The starting design was a 118-residue nanobody (VHH) modelled against a DNA-binding XRE family transcriptional regulator from Bacillales, or possibly one domain of it.

Target sequence: MGLTLKQARQLAGLTQKEVAEVLGVHTHTYMKWERNPEEMSVGTAKQFSRIVKVEVNEIFFEDQSNLIRQNGGEQYVG

Starting nanobody: QVKLEESGGGLVQAGGSLRLSCAASGSISRIFLMGWFRQAPGKEREFVADILLIRDRTYYADSVKGRFTIYRDNYKNTVYLQMNSLKPEDTAVYYCNALVAGSVEDYWGQGTQVTVSS

Predicted structure:
């Protein structure tokens, strides 16, 4: 159970540019975080969680290059 | 920077309705999310509803879905929470909340009491 940053953003219907604008960073910085989510600060992760409506503990913040996580196709109860 | 002022709380019988208002002032152009949380005595503060201003997307806690409606008035920088079919378990202090682009801190109102009697 867990969503990547990209999955959570796409489910919320937001572009990378929109998320970057909301988080106060350049688009390329946010794009880098989608590949290396562990580089995202705790404060930024909390704001991201609020934007996409997925609890911080349900977002996968580890390097995605070596892992595949099943998407949580069911609604999570908060 | 941003100031949030809630209003509209009060005492109402079960099955009744209230409308809460939250007026934002100050440096409001960078607000991207506004919403409501509530806290009952002895419980943790919990999410109620919010609206993502980029897309006017609304989200609701399951416990209020179908009964509460959040909407905004762009001309007054005000967000409203229409609360219908109120239940005693909706009794809480309701807090307005706003997120500002580039800030890691939330902004909070001082809260408005909603009491639902059976």
């Amino acid at each position: 159970m867990g969503l990547t940053l990209k999955q959570a953003r796409q489910l919320a219907g937001l572009t990378q540019k929109e998320v970057a604008e909301v988080l106060g960073v350049h688009t390329h910085t946010y794009m880098k975080w989608e590949r290396n989510p562990e580089e995202m600060s705790v404060g930024t992760a909390k704001q991201f969680s609020r934007i996409v409506k997925v609890e911080v503990n349900e977002i996968f913040f580890e390097d995605q290059s070596n892992l595949i996580r099943q998407n949580g196709g069911e609604q999570y109860v908060g | 920077q941003v100031k949030l002022e809630e209003s509209g709380g009060g005492l109402v019988q079960a099955g009744g309705s209230l409308r809460l208002s939250c007026a934002a002032s100050g440096s409001i152009s960078r607000i991207f999310l506004m919403g409501w949380f509530r806290q009952a005595p002895g419980k943790e503060r919990e999410f109620v509803a919010d609206i993502l201003l980029i897309r006017d997307r609304t989200y609701y806690a399951d416990s209020v879905k179908g009964r509460f409606t959040i909407y905004r008035d762009n001309y007054k920088n005000t967000v409203y929470l229409q609360m219908n079919s109120l239940k005693p378990e909706d009794t809480a202090v309701y807090y307005c909340n706003a997120l500002v682009a580039g800030s890691v801190e939330d902004y909070w109102g001082q809260g408005t009491q909603v009491t639902v009697s059976s």

Numbering runs sequentially along each chain, not by an antibody scheme. The binder's CDR2 lay against target G13, L14, E18, V22 and K53, its CDR1 against target V22, R50 and I51, and its CDR3 against target Q47 and R50.

All structures and outcomes here were computed, and none was confirmed by experiment. Each variant was built on and compared with the reference, the best design up to that point. All mutations were in the binder.

## Variant 1: F32K/A101H

F32 in CDR1 rested on target V22 and I51, while A101 in CDR3 only grazed target E21 and V22. With F32K/A101H adopted, the target was predicted to be held more tightly, and the variant became the reference.

K32 kept V22 but left I51, H101 lay against target G24, and binder L99 gained contact with target Q47. Lysine may suit this spot because its stem can cover a valine while its charge sits near acidic E21, but the gain could not be assigned to either mutation alone.

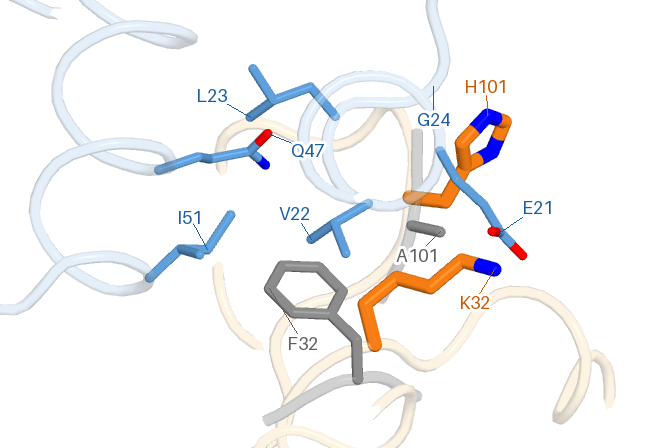
F32K/A101H with target E21, V22, L23, G24, Q47 and I51, showing old side chains in gray, new ones in orange and target residues in blue. Only one of the repeated predictions is pictured each time, with dashes for its possible hydrogen bonds; the discussion ignores those that don't recur across predictions.

## Variant 2: M34V

M34 in CDR1 had no consistent contact with the target. In the model, M34V seemed to help binding, and it was carried forward.

V34 made no lasting contact either. Binder L52 now reached target V22, while binder R57 lost its hydrogen bond to the backbone of target A12 and came near the similarly charged target K53. The effect was presumably indirect, perhaps through how the loops were supported.

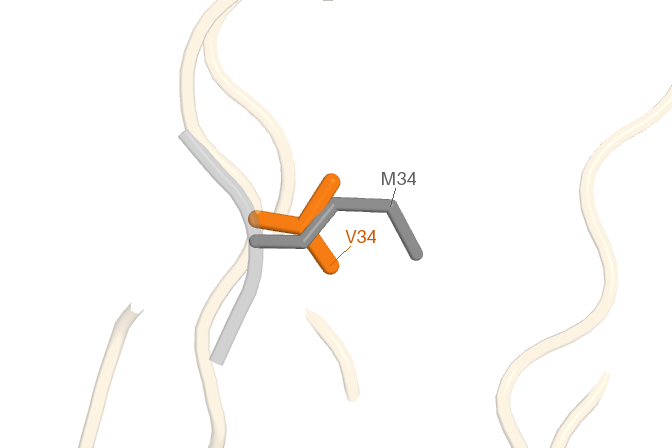
M34V, with no target residue near enough to draw.

## Variant 3: L33F

L33 in CDR1 leaned on target R50. Against the target, the L33F variant was predicted to perform worse than the reference, and it was dropped.

F33 touched both R50 and target I51, so the contacts alone did not explain the decline. A rigid ring may have fitted less comfortably here than the smaller leucine.

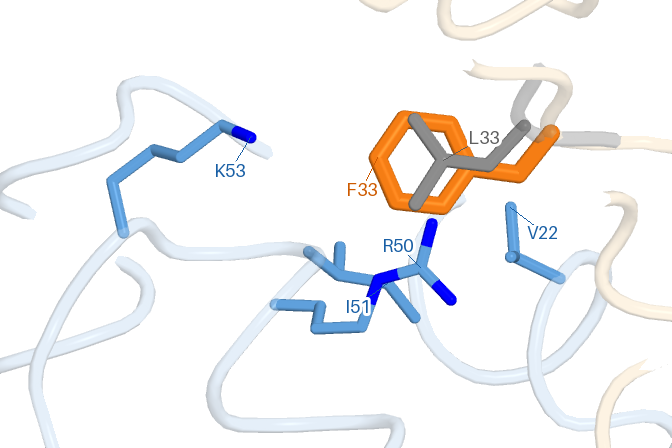
L33F with target V22, R50, I51 and K53.

## Variant 4: L99I

L99 in CDR3 sat against target Q47 and R50. L99I gave what was predicted to be a far better binder, which became the reference.

I99 kept the same partners, but its neighbours gained contacts: binder L33 with target I51, binder H101 with target E21, and binder D106 through a hydrogen bond to target Q47. Isoleucine branches closer to the backbone than leucine and favors an extended chain, which may have steadied CDR3 and improved the surrounding fit.

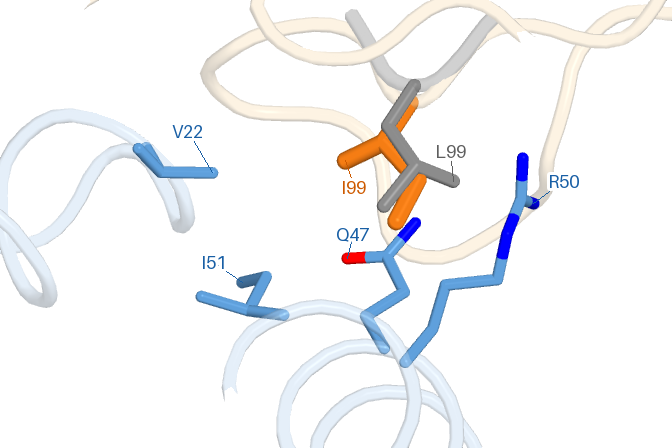
L99I with target V22, Q47, R50 and I51.

## Variant 5: H101A

H101 touched target E21 and G24 and hydrogen-bonded to the E21 backbone. With H101A restoring the original alanine, the binder plausibly bound better, according to the prediction, and this became the reference.

A101 only brushed target E21, V22, L23 and G24. A small side chain may let the loop settle against the end of this helix, outweighing the lost hydrogen bond. This hinted that F32K had driven the gain in variant 1, although the background had since changed.

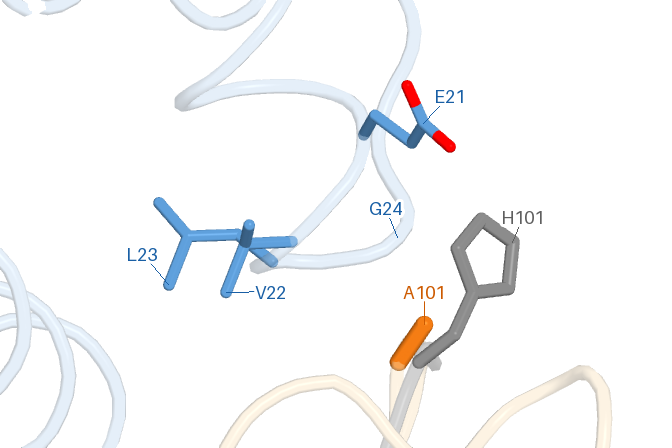
H101A with target E21, V22, L23 and G24.

## Variant 6: D50S

Binder D50 in CDR2 formed salt bridges with target R50 and K53. Were D50S adopted, the target would be expected to be held far more weakly, so the reference stood.

The variant could not be placed on the target with confidence, leaving no new contacts to read. Serine cannot balance positive charge as aspartate does, and the acid probably anchored the binder on this basic patch.

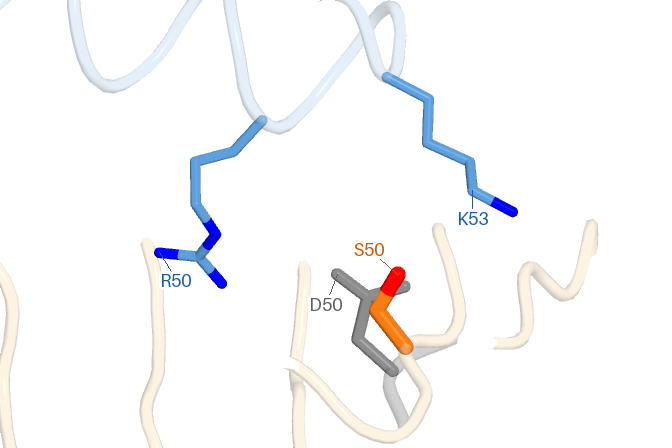
D50S with target R50 and K53.

## Variant 7: R55F/A101N

R55 in CDR2 hydrogen-bonded to the backbone of target G13, lay on target L14 and formed a salt bridge with target E18. A101 lightly touched the target from E21 to G24. As modelled, R55F/A101N seemed to hurt binding severely and was discarded.

No reliable binding position emerged. Phenylalanine can supply neither arginine's charge nor its side-chain hydrogen bonds, and asparagine added bulk at 101. Either or both could have been responsible.

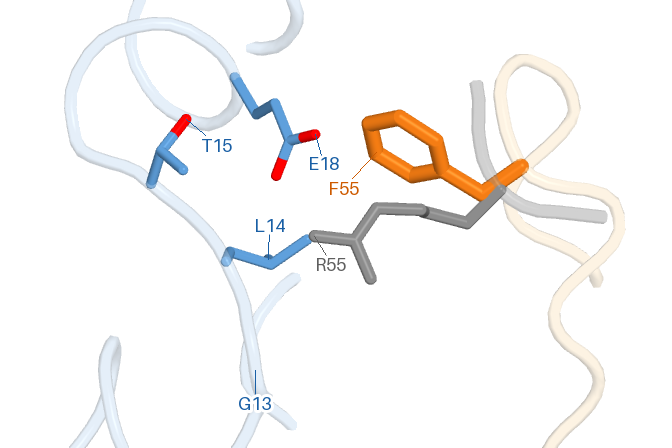
R55F with target G13, L14, T15 and E18.

## Variant 8: G102V

G102 in CDR3 made a backbone-to-backbone hydrogen bond with target L23. The G102V variant was computed to perform worse than the reference and was not kept.

V102 preserved that bond and added contact with target G24, but binder V104 came away from target G43. The branched side chain may have shifted the loop, gaining contact in one place at the expense of the fit further along.

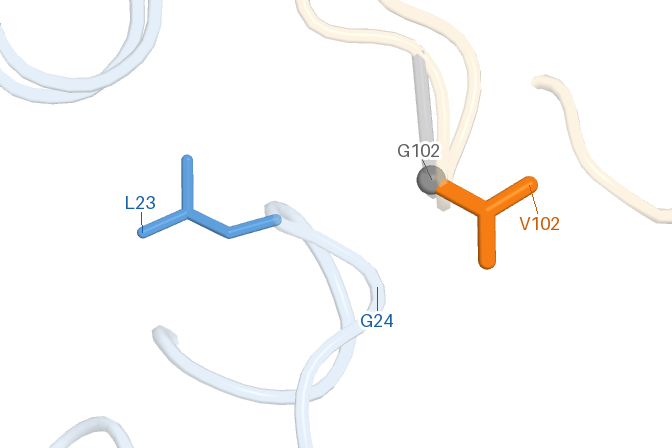
G102V with target L23 and G24.

## Variant 9: A101D

A101 skimmed target E21, V22, L23 and G24. A101D in the binder made for a likely poorer binder in the prediction, so alanine stayed.

D101 rested on G24 and found no charged partner. An acid near target E21 and backbone carbonyls is plausibly unfavorable, and the earlier comparison with histidine also pointed to a preference for something small and neutral.

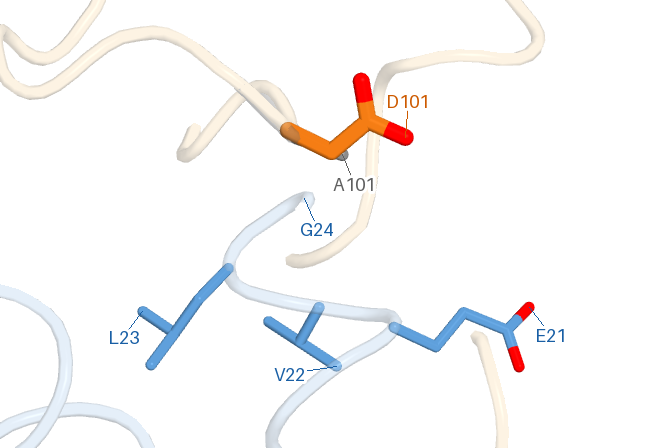
A101D with target E21, V22, L23 and G24.

## Variant 10: K32L/I99P

In the reference, K32 formed a salt bridge with target E21 and touched target V22, while I99 lay against target Q47 and R50. With K32L/I99P in place, predicted binding was far worse, and the pair was rejected.

L32 touched E21 and V22 without the salt bridge, and P99 retained only Q47. Binder D106 lost its hydrogen bond to Q47, and binder R57 no longer rested on target K53. Both the missing charge and proline's backbone constraint were plausible causes, but they were not separated.

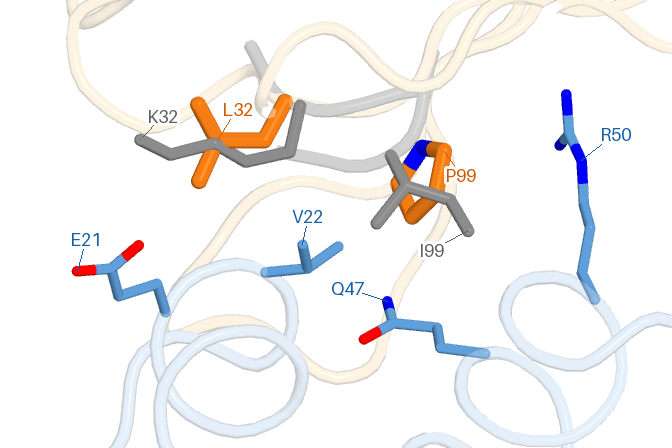
K32L/I99P with target E21, V22, Q47 and R50.

## Variant 11: G35L/D106S

G35 in CDR1 scarcely reached target R50, while D106 in CDR3 formed a salt bridge with it and a hydrogen bond to target Q47. Adopting G35L/D106S was predicted to weaken the hold on the target, and the reference was retained.

L35 pressed against R50, and S106 had no consistent partner. Binder D50 lost its salt bridge to target R50, and binder R57 lost its packing against target K53. Leucine may have crowded the target arginine, though its effect could not be separated from that of D106S.

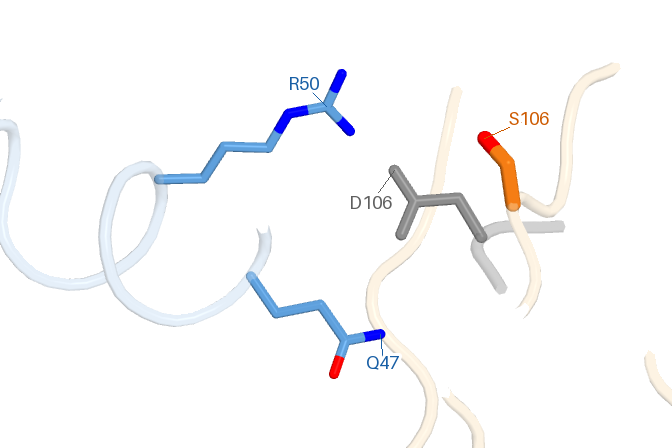
D106S with target Q47 and R50.

## Variant 12: V104E

V104 in CDR3 rested on target G43. In the model, V104E seemed binding-neutral, so valine was kept.

E104 exchanged that contact for a hydrogen bond to target S41. The polar interaction may have roughly repaid the lost packing, suggesting some freedom at this position.

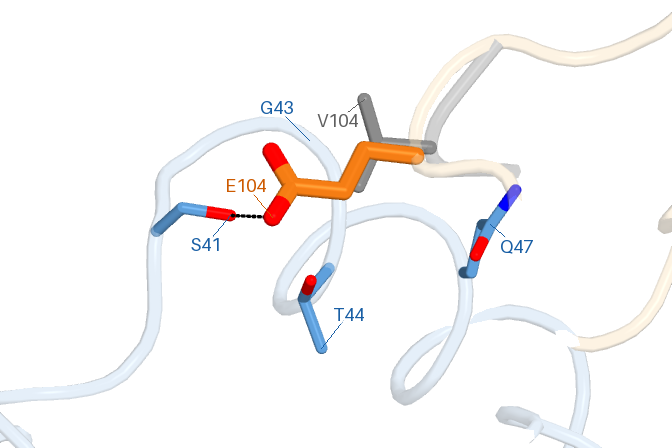
V104E with target S41, G43, T44 and Q47.

## Variant 13: G102A

G102 met target L23 through a hydrogen bond between their backbones. The G102A variant was predicted to perform on par with the reference, which stayed unchanged.

A102 kept the bond, with no other contacts altered. Set beside G102V, this suggested that the loop had room for a methyl group but less for a branched side chain.

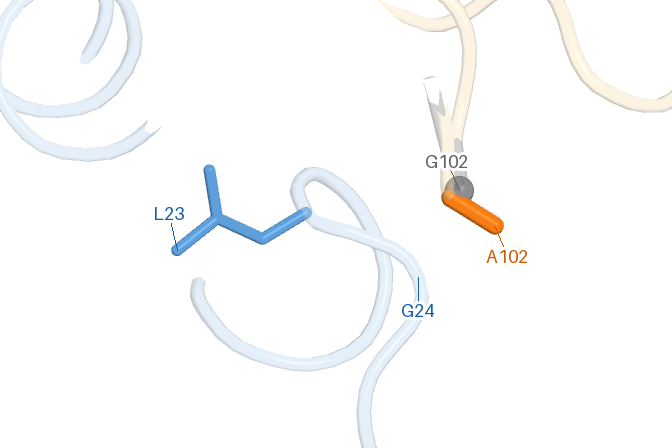
G102A with target L23 and G24.

## Variant 14: R55Y

R55 engaged the target's G13 backbone, L14 side chain and E18 charge. R55Y yielded a predicted poorer binder than the reference and was set aside.

Y55 lay on L14 and E18 and hydrogen-bonded to E18, but the salt bridge and the G13 bond were gone. Binder L52 left L14, and binder R57 moved away from target K53, switching its hydrogen bond from the backbone of target I51 to that of A12. A neutral ring apparently replaced only part of arginine's role, consistent with the result for R55F/A101N.

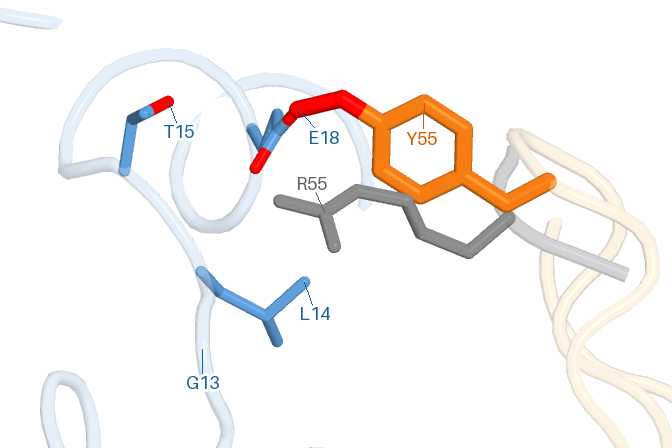
R55Y with target G13, L14, T15 and E18.

## Variant 15: S103A

S103 in CDR3 hydrogen-bonded to target Q47 through its own backbone. With S103A in place, the binder was expected to bind about as well as before, and the mutation was not taken up.

A103 kept the bond, and the backbone of binder V104 also bonded to Q47. The serine hydroxyl therefore appeared dispensable.

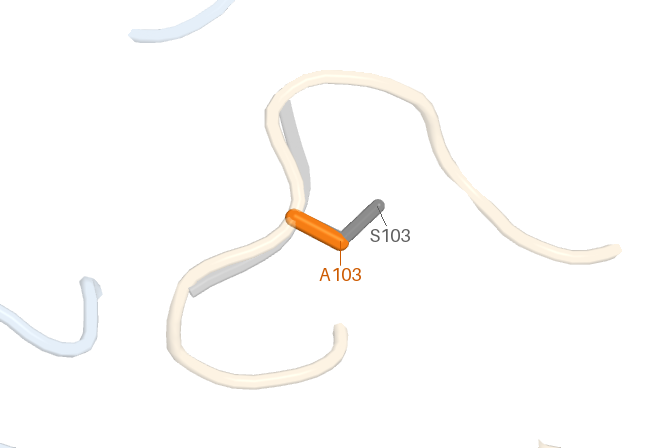
S103A, with no target residue near enough to draw.

## Variant 16: D106E

D106 hydrogen-bonded to target Q47 and paired with the charge of target R50. Were D106E adopted, the target would be held about equally tightly, by prediction, so aspartate remained.

E106 made no persistent contact, so the contacts did not account for the tie. Those of D106 may have mattered little, or a nearby negative charge may have sufficed. Either way, their loss alone seemed unlikely to explain variant 11.

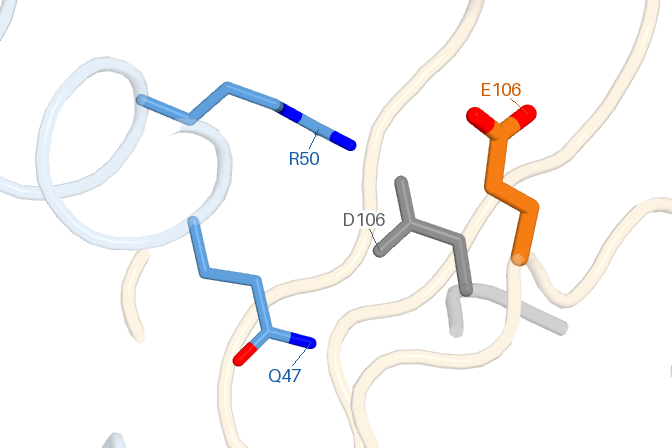
D106E with target Q47 and R50.

## Variant 17: R57H

R57 in CDR2 hydrogen-bonded to the backbone of target I51 and lay along target K53, despite their like charges. R57H seemed to hurt binding in the model and was dropped.

H57 merely grazed target A12. Histidine was probably too short to reach the I51 backbone, and the lost bond and packing seemed to outweigh any relief from charge repulsion.

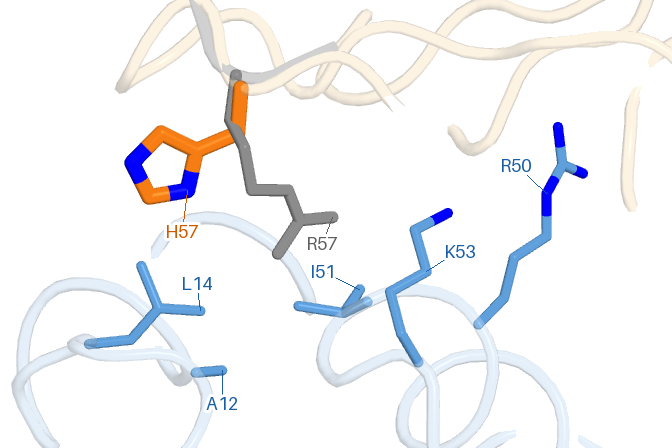
R57H with target A12, L14, R50, I51 and K53.

## Variant 18: G35D/G102R

G35 made only slight contact with target R50, and G102 was bonded backbone to backbone with target L23. The G35D/G102R variant was predicted to perform far worse than the reference and was rejected.

D35 formed a salt bridge with R50, R102 kept the L23 bond and touched target G24, and binder I99 reached target I51. However, target R50 lost its contacts with binder D50 and framework residue F37, and binder R57 stopped packing against target K53. As in variant 11, a side chain at 35 may have disturbed the arrangement around R50, but bulk at 102 could also have contributed.

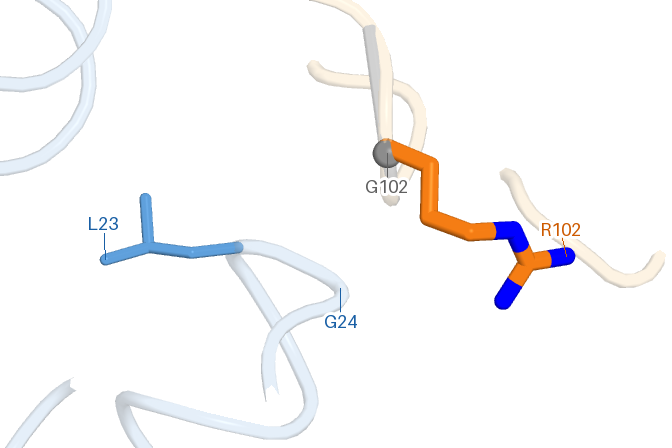
G102R with target L23 and G24.

## Variant 19: Y59F

Y59 in CDR2 lay against target K53. Y59F in the binder was likely on par with the reference, going by the prediction, and tyrosine was retained.

F59 made the same contact, suggesting that the ring did the work and the hydroxyl added little.

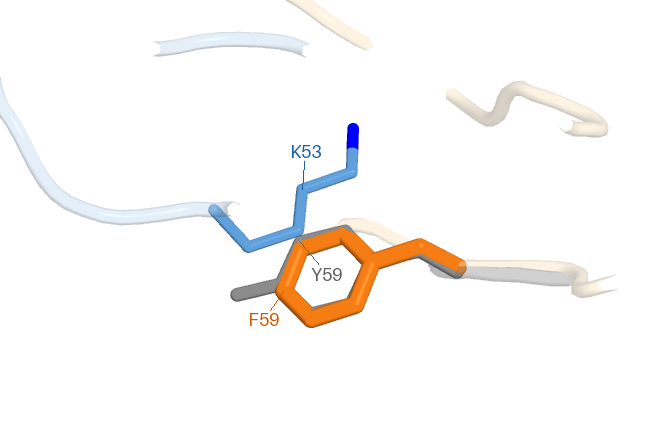
Y59F with target K53.

## The final design and what the target favors

The best design was the one reached in variant 5, carrying F32K/M34V/L99I relative to the start. It was predicted to bind far better than the starting nanobody, with a confidently modelled interface.

Final nanobody: QVKLEESGGGLVQAGGSLRLSCAASGSISRIKLVGWFRQAPGKEREFVADILLIRDRTYYADSVKGRFTIYRDNYKNTVYLQMNSLKPEDTAVYYCNAIVAGSVEDYWGQGTQVTVSS

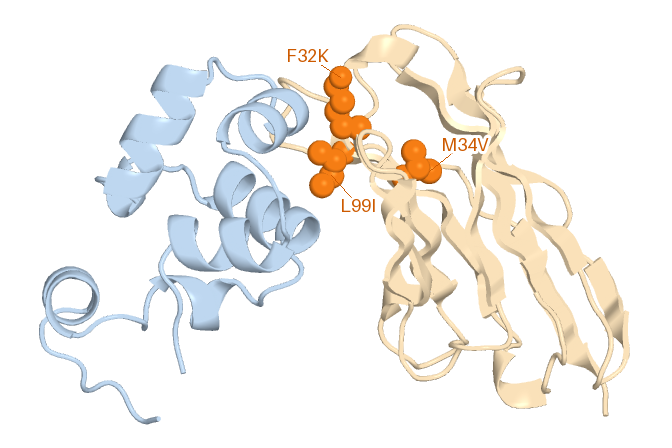
The whole final complex, with the target in pale blue, the binder in pale orange and the side chains that differ from the start as orange spheres.

The predictions favored an acid at binder position 50 to pair with target R50 and K53. Binder L33, F37, N97, I99 and D106 also surrounded target R50. Isoleucine was strongly preferred to leucine at 99, leucine to phenylalanine at 33, and valine to methionine at 34, which lay outside the contact surface.

On the target's other helix, the models favored arginine at binder 55 for target E18 and the nearby G13 backbone, with binder L52 and I54 covering target L14 and V22. Binder K32 supplied a partner for target E21, though it was never tested alone. Beside target K53, arginine at 57 was preferred to histidine, and either tyrosine or phenylalanine served at 59.

In CDR3, small residues were favored at 101 and 102, where the loop met target L23 and G24, while 103, 104 and 106 tolerated the single substitutions tried. The predictions argued against removing the charge at binder 50 or 55 and against adding bulk at 101 or 102 beyond alanine. Less certainly, since they came only in pairs of mutations, proline at 99 and replacements for glycine at 35 also looked best avoided.